Client: My target is a GntR family transcriptional regulator from Bacillota: MLFIDYHSRVPIYEQIKEQVIMLINTGVFKPGDRLPSIRNLSNELNINVNTIKRAFSELEHDGITFSAQGRGVFVSENPIGNKKVKSSALEGAKSILSSCKAKGVSKDEVVSLIDDIYSEDNSND

My starting nanobody is: QLQLVESGGGLVQAGGSMRLSCAASRNVEIAAWGWHRQAPGKQRELVAKIVMGFTDYADSVKGRFTISRDNTKNTVYLQMNSLKVEDTAVYYCAATDSETGRTYWGQGTQVTVSS

The two are predicted to dock like this:
Amino acid sequence: MLFIDYHSRVPIYEQIKEQVIMLINTGVFKPGDRLPSIRNLSNELNINVNTIKRAFSELEHDGITFSAQGRGVFVSENPIGNKKVKSSALEGAKSILSSCKAKGVSKDEVVSLIDDIYSEDNSND
Amino acid sequence: QLQLVESGGGLVQAGGSMRLSCAASRNVEIAAWGWHRQAPGKQRELVAKIVMGFTDYADSVKGRFTISRDNTKNTVYLQMNSLKVEDTAVYYCAATDSETGRTYWGQGTQVTVSS
């Protein structure tokens, strides 16, 4: 099930959006796959229906999902939001890295951290 | 670092039943569980998945196979009924960590269906 951090300053609806996008990017959700209903997800997560409705509405607005009346919400064939999600993620990273630079973190330290992060995808090799 | 431990494979007669199990080595939130299979000379194919509590099945196994999970044991199961010779394959468990989005794979378990 989704991981919700109730102590994060990231709003819950945004956490839901980002985890759906992550599942699409990892290939777990494929184009044409159906998402859980708002009510089922609300019951499974014990989260207000309106919070999940907002997350789903924003995913649809960004072209990541689409609604088929009477059939549910589905992953788009070419989710336009993938480019927007990547651009937004890189802007956030730039902001954080600029703060690191201002605090005296060297480029080599940042590169080492990047290597650590990206090496975590090596499993069962 | 998450390890998936599969069990339950082996030899079974056509028309028989078998239950596969797959347990995660750590108690983590799992966004998705999947069972895949690979027959000799064929590509690995999805058999069944649970994504955010929603199940889906390949057409070839629908009605015969059932995926289920036990969150208290961090374990996924595949109940396989009415087995056919064409179900013979190596079956792989997959799990996607909710926090990181990383997908982990088991080493596979052989299922052989004899006529």

Consultant: All structures and binding effects discussed here are predicted by computer, not measured experimentally.

Client: Numbering sequentially along each chain, the first nanobody mutant has methionine in place of Ile30, leucine in place of Glu99 and valine in place of Gly101. Is it expected to keep, gain or lose binding?

Consultant: Ile30 in CDR1 makes a backbone-to-backbone hydrogen bond with target Met1. In CDR3, Glu99 rests against target Phe3, and Gly101 grazes target Met22 and Thr26. The mutant is likely to lose binding. It has no reliable modelled placement, and no single mutation can be blamed.

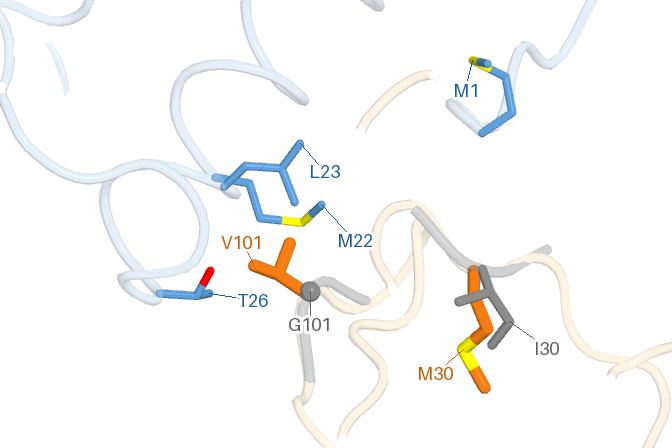
Valine in place of Gly101 and methionine in place of Ile30 are overlaid on the parent pose, with old side chains gray, new ones orange, and target Met1, Met22, Leu23 and Thr26 blue. Each close-up shows one of several predicted models, with close polar atoms joined by dashes; the text follows the consensus of the predictions, so the two can differ.

Client: Would leucine in place of Ile30 alone, at that backbone bond to target Met1, give me a better binder?

Consultant: No, a worse one is predicted, with no dependable binding position. Leucine has the same backbone groups, so that bond does not explain the result. Side-chain shape may affect how the loop sits.

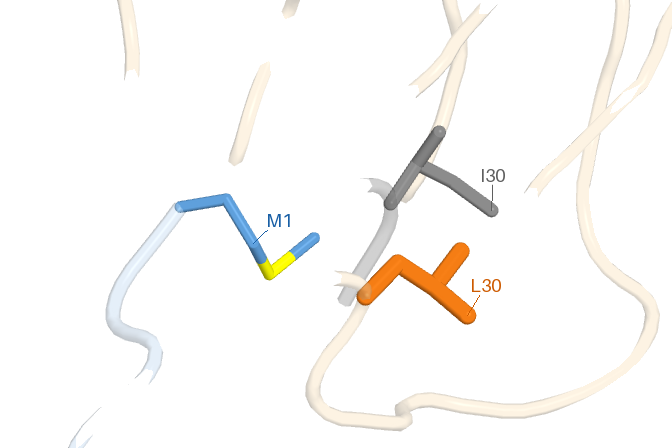
Leucine in place of Ile30 is shown beside target Met1.

Client: Might lysine in place of Val51 and leucine in place of Gly53, both in CDR2, weaken binding?

Consultant: Val51 lies against target Val28 and Phe29, while Gly53 brushes target Met1. Yes, poorer binding is expected, and the complex is uncertain. A charge may be unwelcome on that hydrophobic patch, or leucine may crowd the loop.

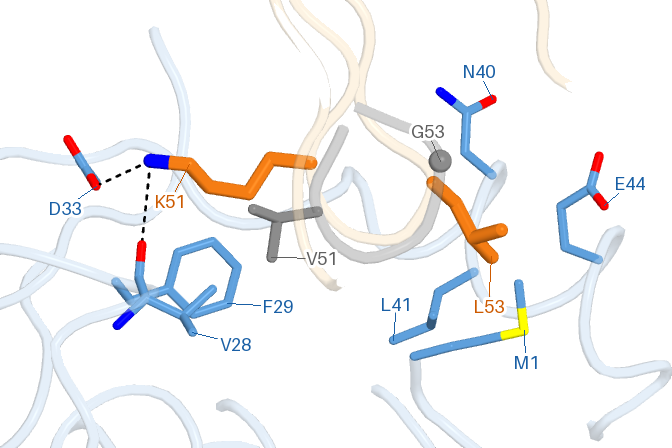
Lysine in place of Val51 and leucine in place of Gly53 appear with target residues including Met1, Val28, Phe29 and Asp33.

Client: Would I keep, gain or lose binding with glutamate in place of Ala32 and lysine in place of Arg102?

Consultant: Ala32 lightly touches target Val28, and Arg102 leans on target Glu120, hydrogen-bonding to its backbone. You are predicted to lose binding. No clear pose emerges; glutamate may suit its nonpolar neighbor poorly, or lysine may miss arginine's bond.

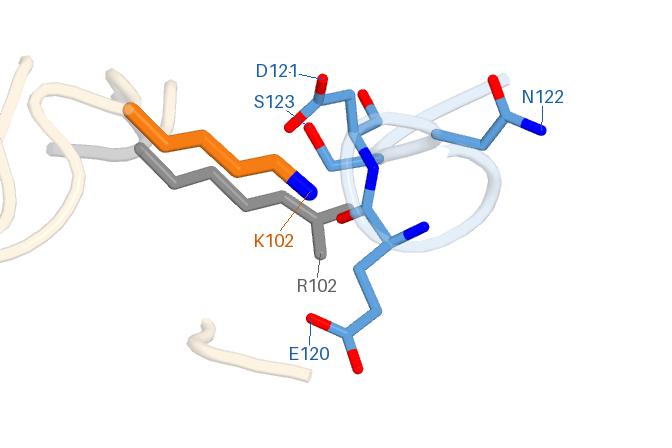
Lysine in place of Arg102 is overlaid on the parent pose near target Glu120, Asp121, Asn122 and Ser123.

Client: Would ordering valine in place of Glu29, which sits against target Phe3, give me a better binder?

Consultant: Yes, a far better one is predicted, and it becomes the parent sequence. Val29 contacts target Met1, Leu2 and Phe3, a hydrophobic stretch that plausibly prefers it to a carboxylate. Elsewhere, binder Met52 reaches target Val20, binder Phe54 meets target Asp33, and binder Ser98 gains a hydrogen bond to the backbone of target Phe3.

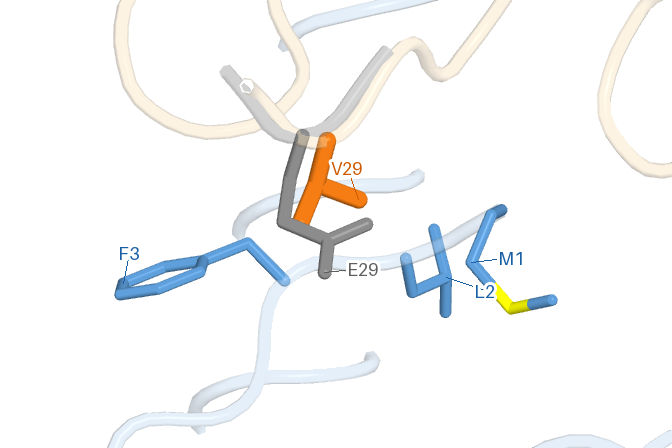
Valine in place of Glu29 is shown with target Met1, Leu2 and Phe3.

Client: Might binding be poorer with glutamate in place of Val29, serine in place of Asp97 and leucine in place of Glu99?

Consultant: Val29 covers that hydrophobic stretch, Asp97 skims target Met22, and Glu99 contacts target Phe3. No; this mutant is predicted to bind better and becomes the parent sequence. The restored Glu29 makes only faint contact, but Leu99 lies against target Phe3 and Gln19. Binder Ala31 gains target Met1, while binder Ser98 meets target Gln19 and loses its bonds to the target backbone. Making CDR3 less acidic and more hydrophobic may outweigh losing valine, though the contributions cannot be separated.

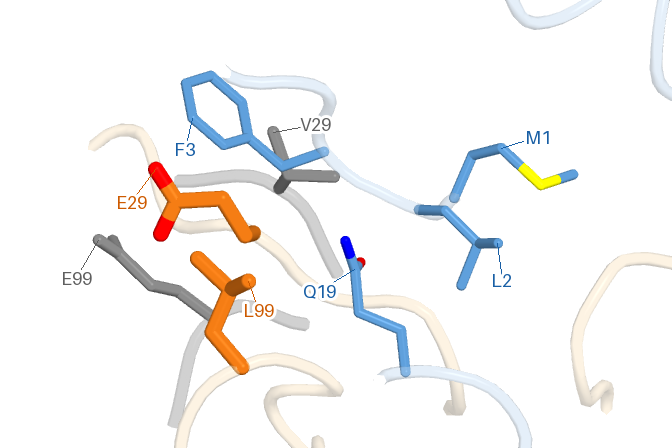
Glutamate in place of Val29 and leucine in place of Glu99 appear with target Met1, Leu2, Phe3 and Gln19.

Client: What happens to binding with methionine in place of Glu29, isoleucine in place of Val51 and isoleucine in place of Met52?

Consultant: Glu29 grazes target Met1 and Phe3, Val51 contacts target Phe29, and Met52 nestles among target Leu2, Val20, Leu23, Phe29, Pro36 and Leu41. A large loss is predicted, without a trustworthy pose. Branched isoleucine may not fit the pocket that flexible methionine fills, although the other mutations could contribute.

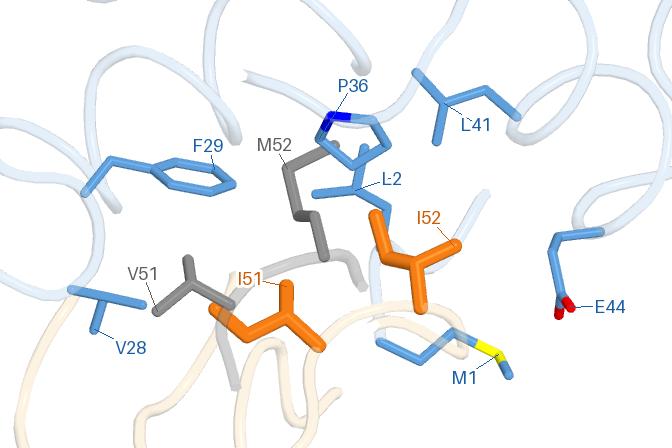
Isoleucines in place of Met52 and Val51 appear with target residues including Leu2, Phe29, Pro36 and Leu41.

Client: Would proline in place of Glu29, valine in place of Thr96 and serine in place of Leu99 improve my binder?

Consultant: Glu29 is only loosely engaged, Thr96 rests on target Val28, and Leu99 on target Phe3 and Gln19. No, a far worse binder is predicted. The nanobody shifts: its Pro29 and Ser98 meet target Phe3, but Val96 only brushes target Met22 and Val28, and Ser99 has no lasting contact. Binder Ala31 loses target Met1 and Leu23, and binder Phe54 loses target Asp33. Removing leucine's hydrophobic bulk is one possible cause.

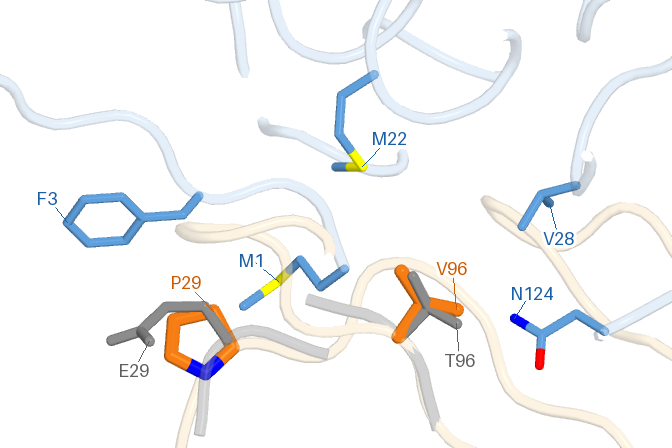
Valine in place of Thr96 and proline in place of Glu29 appear near target Met1, Phe3, Met22 and Val28, with the parent overlaid on the new pose.

Client: Might leucine in place of Ser97, which just skims target Met22, bind more poorly?

Consultant: Yes, much poorer binding is expected, with no reliable placement. Such a faint contact does not explain this; perhaps CDR3 cannot hold its shape with a bulky hydrophobic residue here.

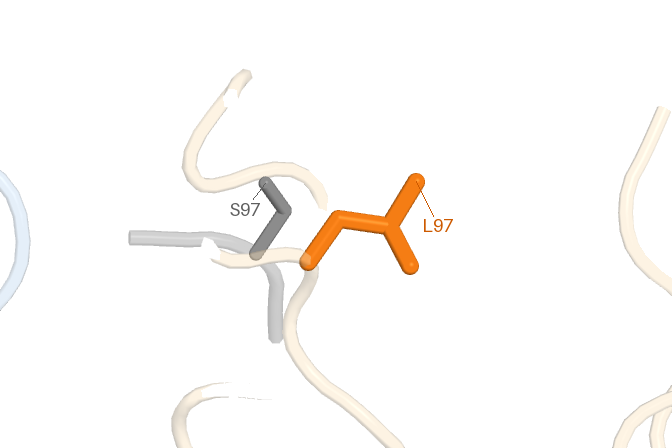
Leucine in place of Ser97 is shown with no target residue near enough to draw.

Client: Would glycine in place of Ala31, leucine in place of Ala32 and isoleucine in place of Thr103 keep, gain or lose binding?

Consultant: Ala31 touches target Met1 and Leu23, Ala32 touches target Val28, and Thr103 has no consistent partner. The mutant is likely to lose a great deal, and its pose is unresolved. The alanines may fit a tight space, where glycine leaves a gap and leucine crowds.

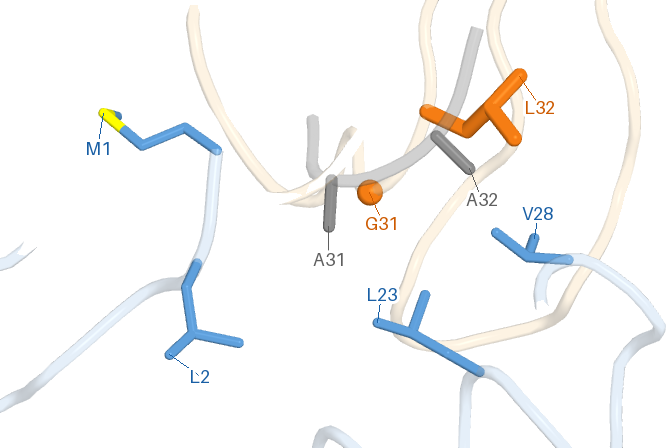
Glycine in place of Ala31 and leucine in place of Ala32 appear with target Met1, Leu2, Leu23 and Val28.

Client: Would ordering methionines in place of Ile30 and Phe54 give me a better binder?

Consultant: Ile30 has its backbone bond to target Met1, and Phe54 lies on target Asp33 and Arg34. Yes, better binding is predicted, making this the parent sequence. Met30 keeps the bond, and Met54 runs along target Arg34, Leu35 and Pro36. Binder Ala31 loses target Met1, and framework Arg69 loses its salt bridge to target Glu44. A flexible side chain may follow the target loop better than a ring, but neither mutation is tested alone.

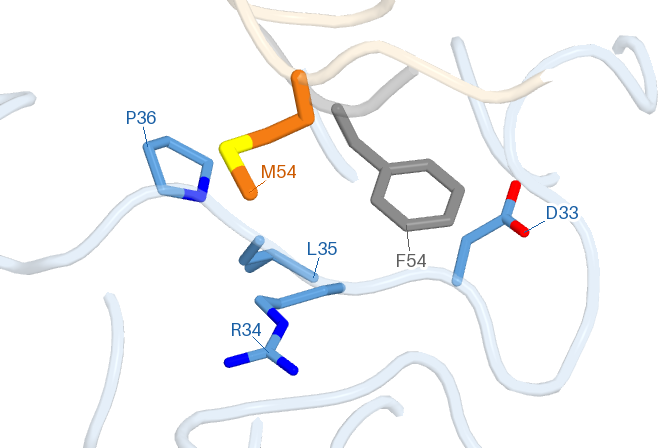
Methionine in place of Phe54 is shown with target Asp33, Arg34, Leu35 and Pro36.

Client: Might binding suffer with glutamate in place of Thr96, aspartate in place of Ser97 and valine in place of Thr100?

Consultant: Thr96 sits against target Thr26 and Val28, while the other two graze target Met22. Yes, far poorer binding is expected, with no convincing complex. Aspartate at 97 is compatible with the starting pose, so a long, charged residue at 96 is a plausible but unproven culprit.

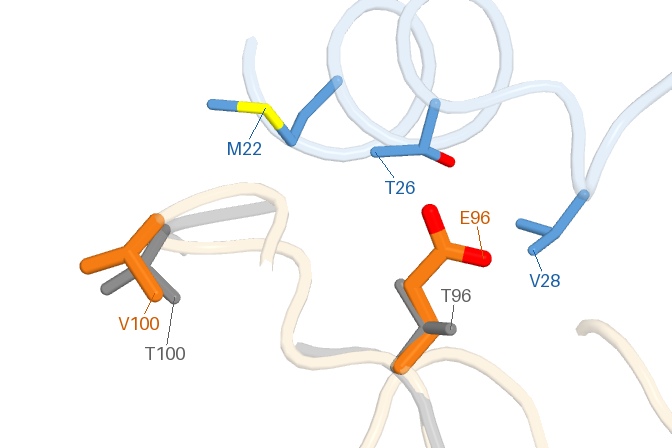
Glutamate in place of Thr96 and valine in place of Thr100 are overlaid on the parent pose near target Met22, Thr26 and Val28.

Client: Are valines in place of Ser98 and Arg102 expected to keep, gain or lose binding?

Consultant: Ser98 now hydrogen-bonds to target Gln19 and touches target Leu23, while Arg102 bonds to the backbone of target Ser123 and Asn124. A large loss is likely. The modelled placement is unreliable, but valine's side chain cannot form any of those bonds, which may explain the loss.

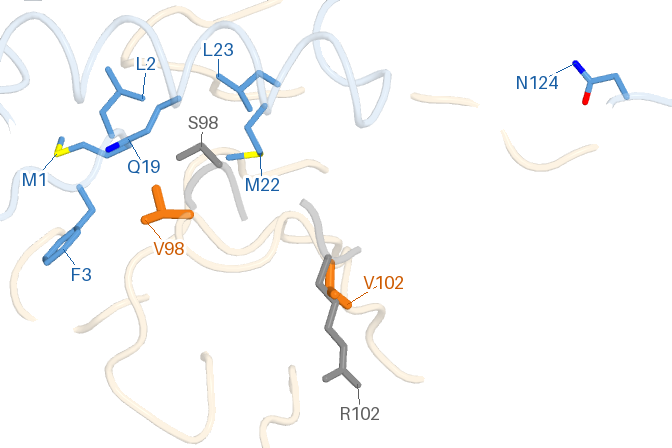
Valines in place of Ser98 and Arg102 appear with target residues including Gln19, Leu23 and Asn124.

Client: Would histidine in place of Thr96, by target Thr26 and Val28, and arginine in place of Ser98, by target Gln19 and Leu23, make a better binder?

Consultant: No, a far worse one is predicted, with no settled pose. Both replacements are much larger and may keep CDR3 from approaching the target helix.

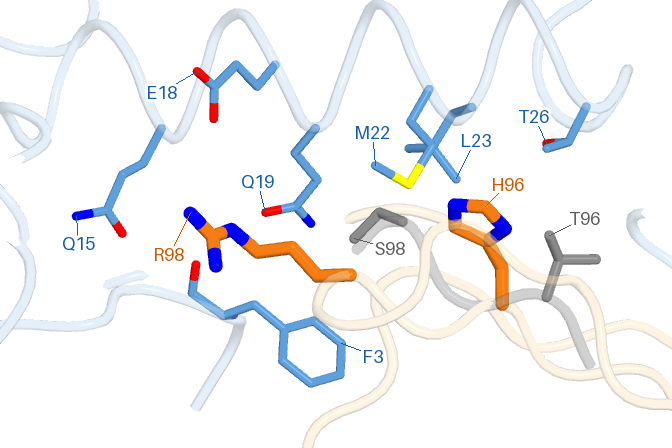
Arginine in place of Ser98 and histidine in place of Thr96 appear with target residues including Gln19, Met22, Leu23 and Thr26.

Client: Might leucine in place of Ser98 alone, at the hydrogen bond to target Gln19, weaken binding?

Consultant: Yes, much weaker binding is expected, and the nanobody cannot be confidently placed. This isolates position 98, where serine's small size, its hydroxyl or both probably matter.

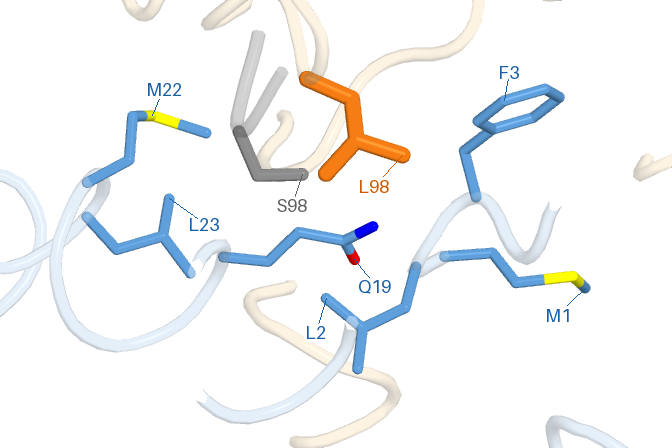
Leucine in place of Ser98 is shown with target residues including Phe3, Gln19, Met22 and Leu23.

Client: Would I keep, gain or lose binding with alanine in place of Thr96 and aspartate in place of Thr100?

Consultant: Thr96 contacts target Thr26 and Val28, and Thr100 brushes target Met22. A large loss is predicted. Ala96 scarcely reaches target Val28, though binder Val51 now touches it, and Asp100 still only brushes target Met22. Lost packing at 96 or the new charge could be responsible.

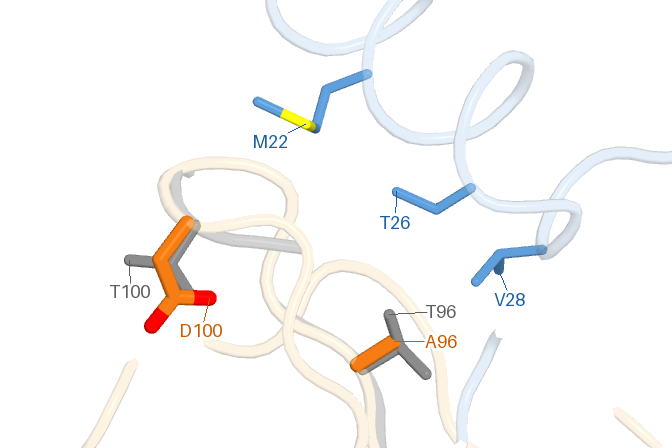
Alanine in place of Thr96 and aspartate in place of Thr100 appear with target Met22, Thr26 and Val28.

Client: Which sequence comes out best?

Consultant: The one with methionines in place of Ile30 and Phe54, serine in place of Asp97 and leucine in place of Glu99. It has a confidently modelled interface and is predicted to bind far better than the start: QLQLVESGGGLVQAGGSMRLSCAASRNVEMAAWGWHRQAPGKQRELVAKIVMGMTDYADSVKGRFTISRDNTKNTVYLQMNSLKVEDTAVYYCAATSSLTGRTYWGQGTQVTVSS

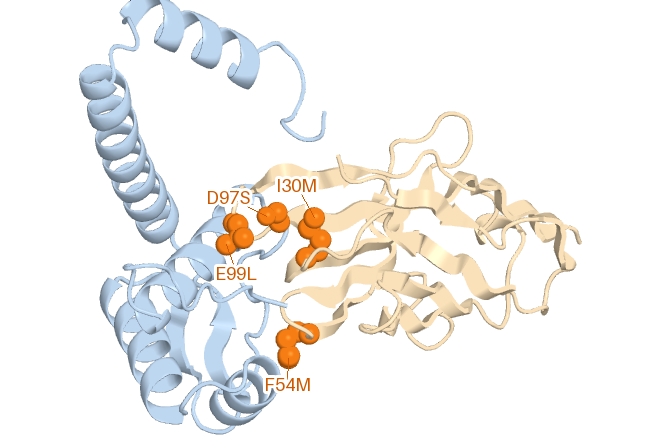
The final complex shows the target in pale blue and the binder in pale orange, with side chains that differ from the start as orange spheres.

Client: What does this target want from a binder?

Consultant: The predictions favor well-fitted hydrophobic side chains: binder Met52 in the pocket around target Leu23 and Phe29, Val51 beside it, Met54 along target Arg34 to Pro36, and Leu99 on target Phe3. Valine at binder position 29 helps in the starting sequence but is untested alongside the later gains.

Where the binder approaches closely, they favor its small residues: Ala31, Ala32, Thr96 and especially Ser98, bonded to target Gln19. Other polar links join the binder's Met30 backbone to target Met1, its Lys49 to target Asp33, and its Arg102 to the target's C-terminal backbone.

They argue against leucine at binder positions 30, 97 and 98. Less certainly, because these mutations come in combinations, they disfavor charge at 32, 51 or 96, branching at 52, serine at 99, and replacing Thr96 or Arg102.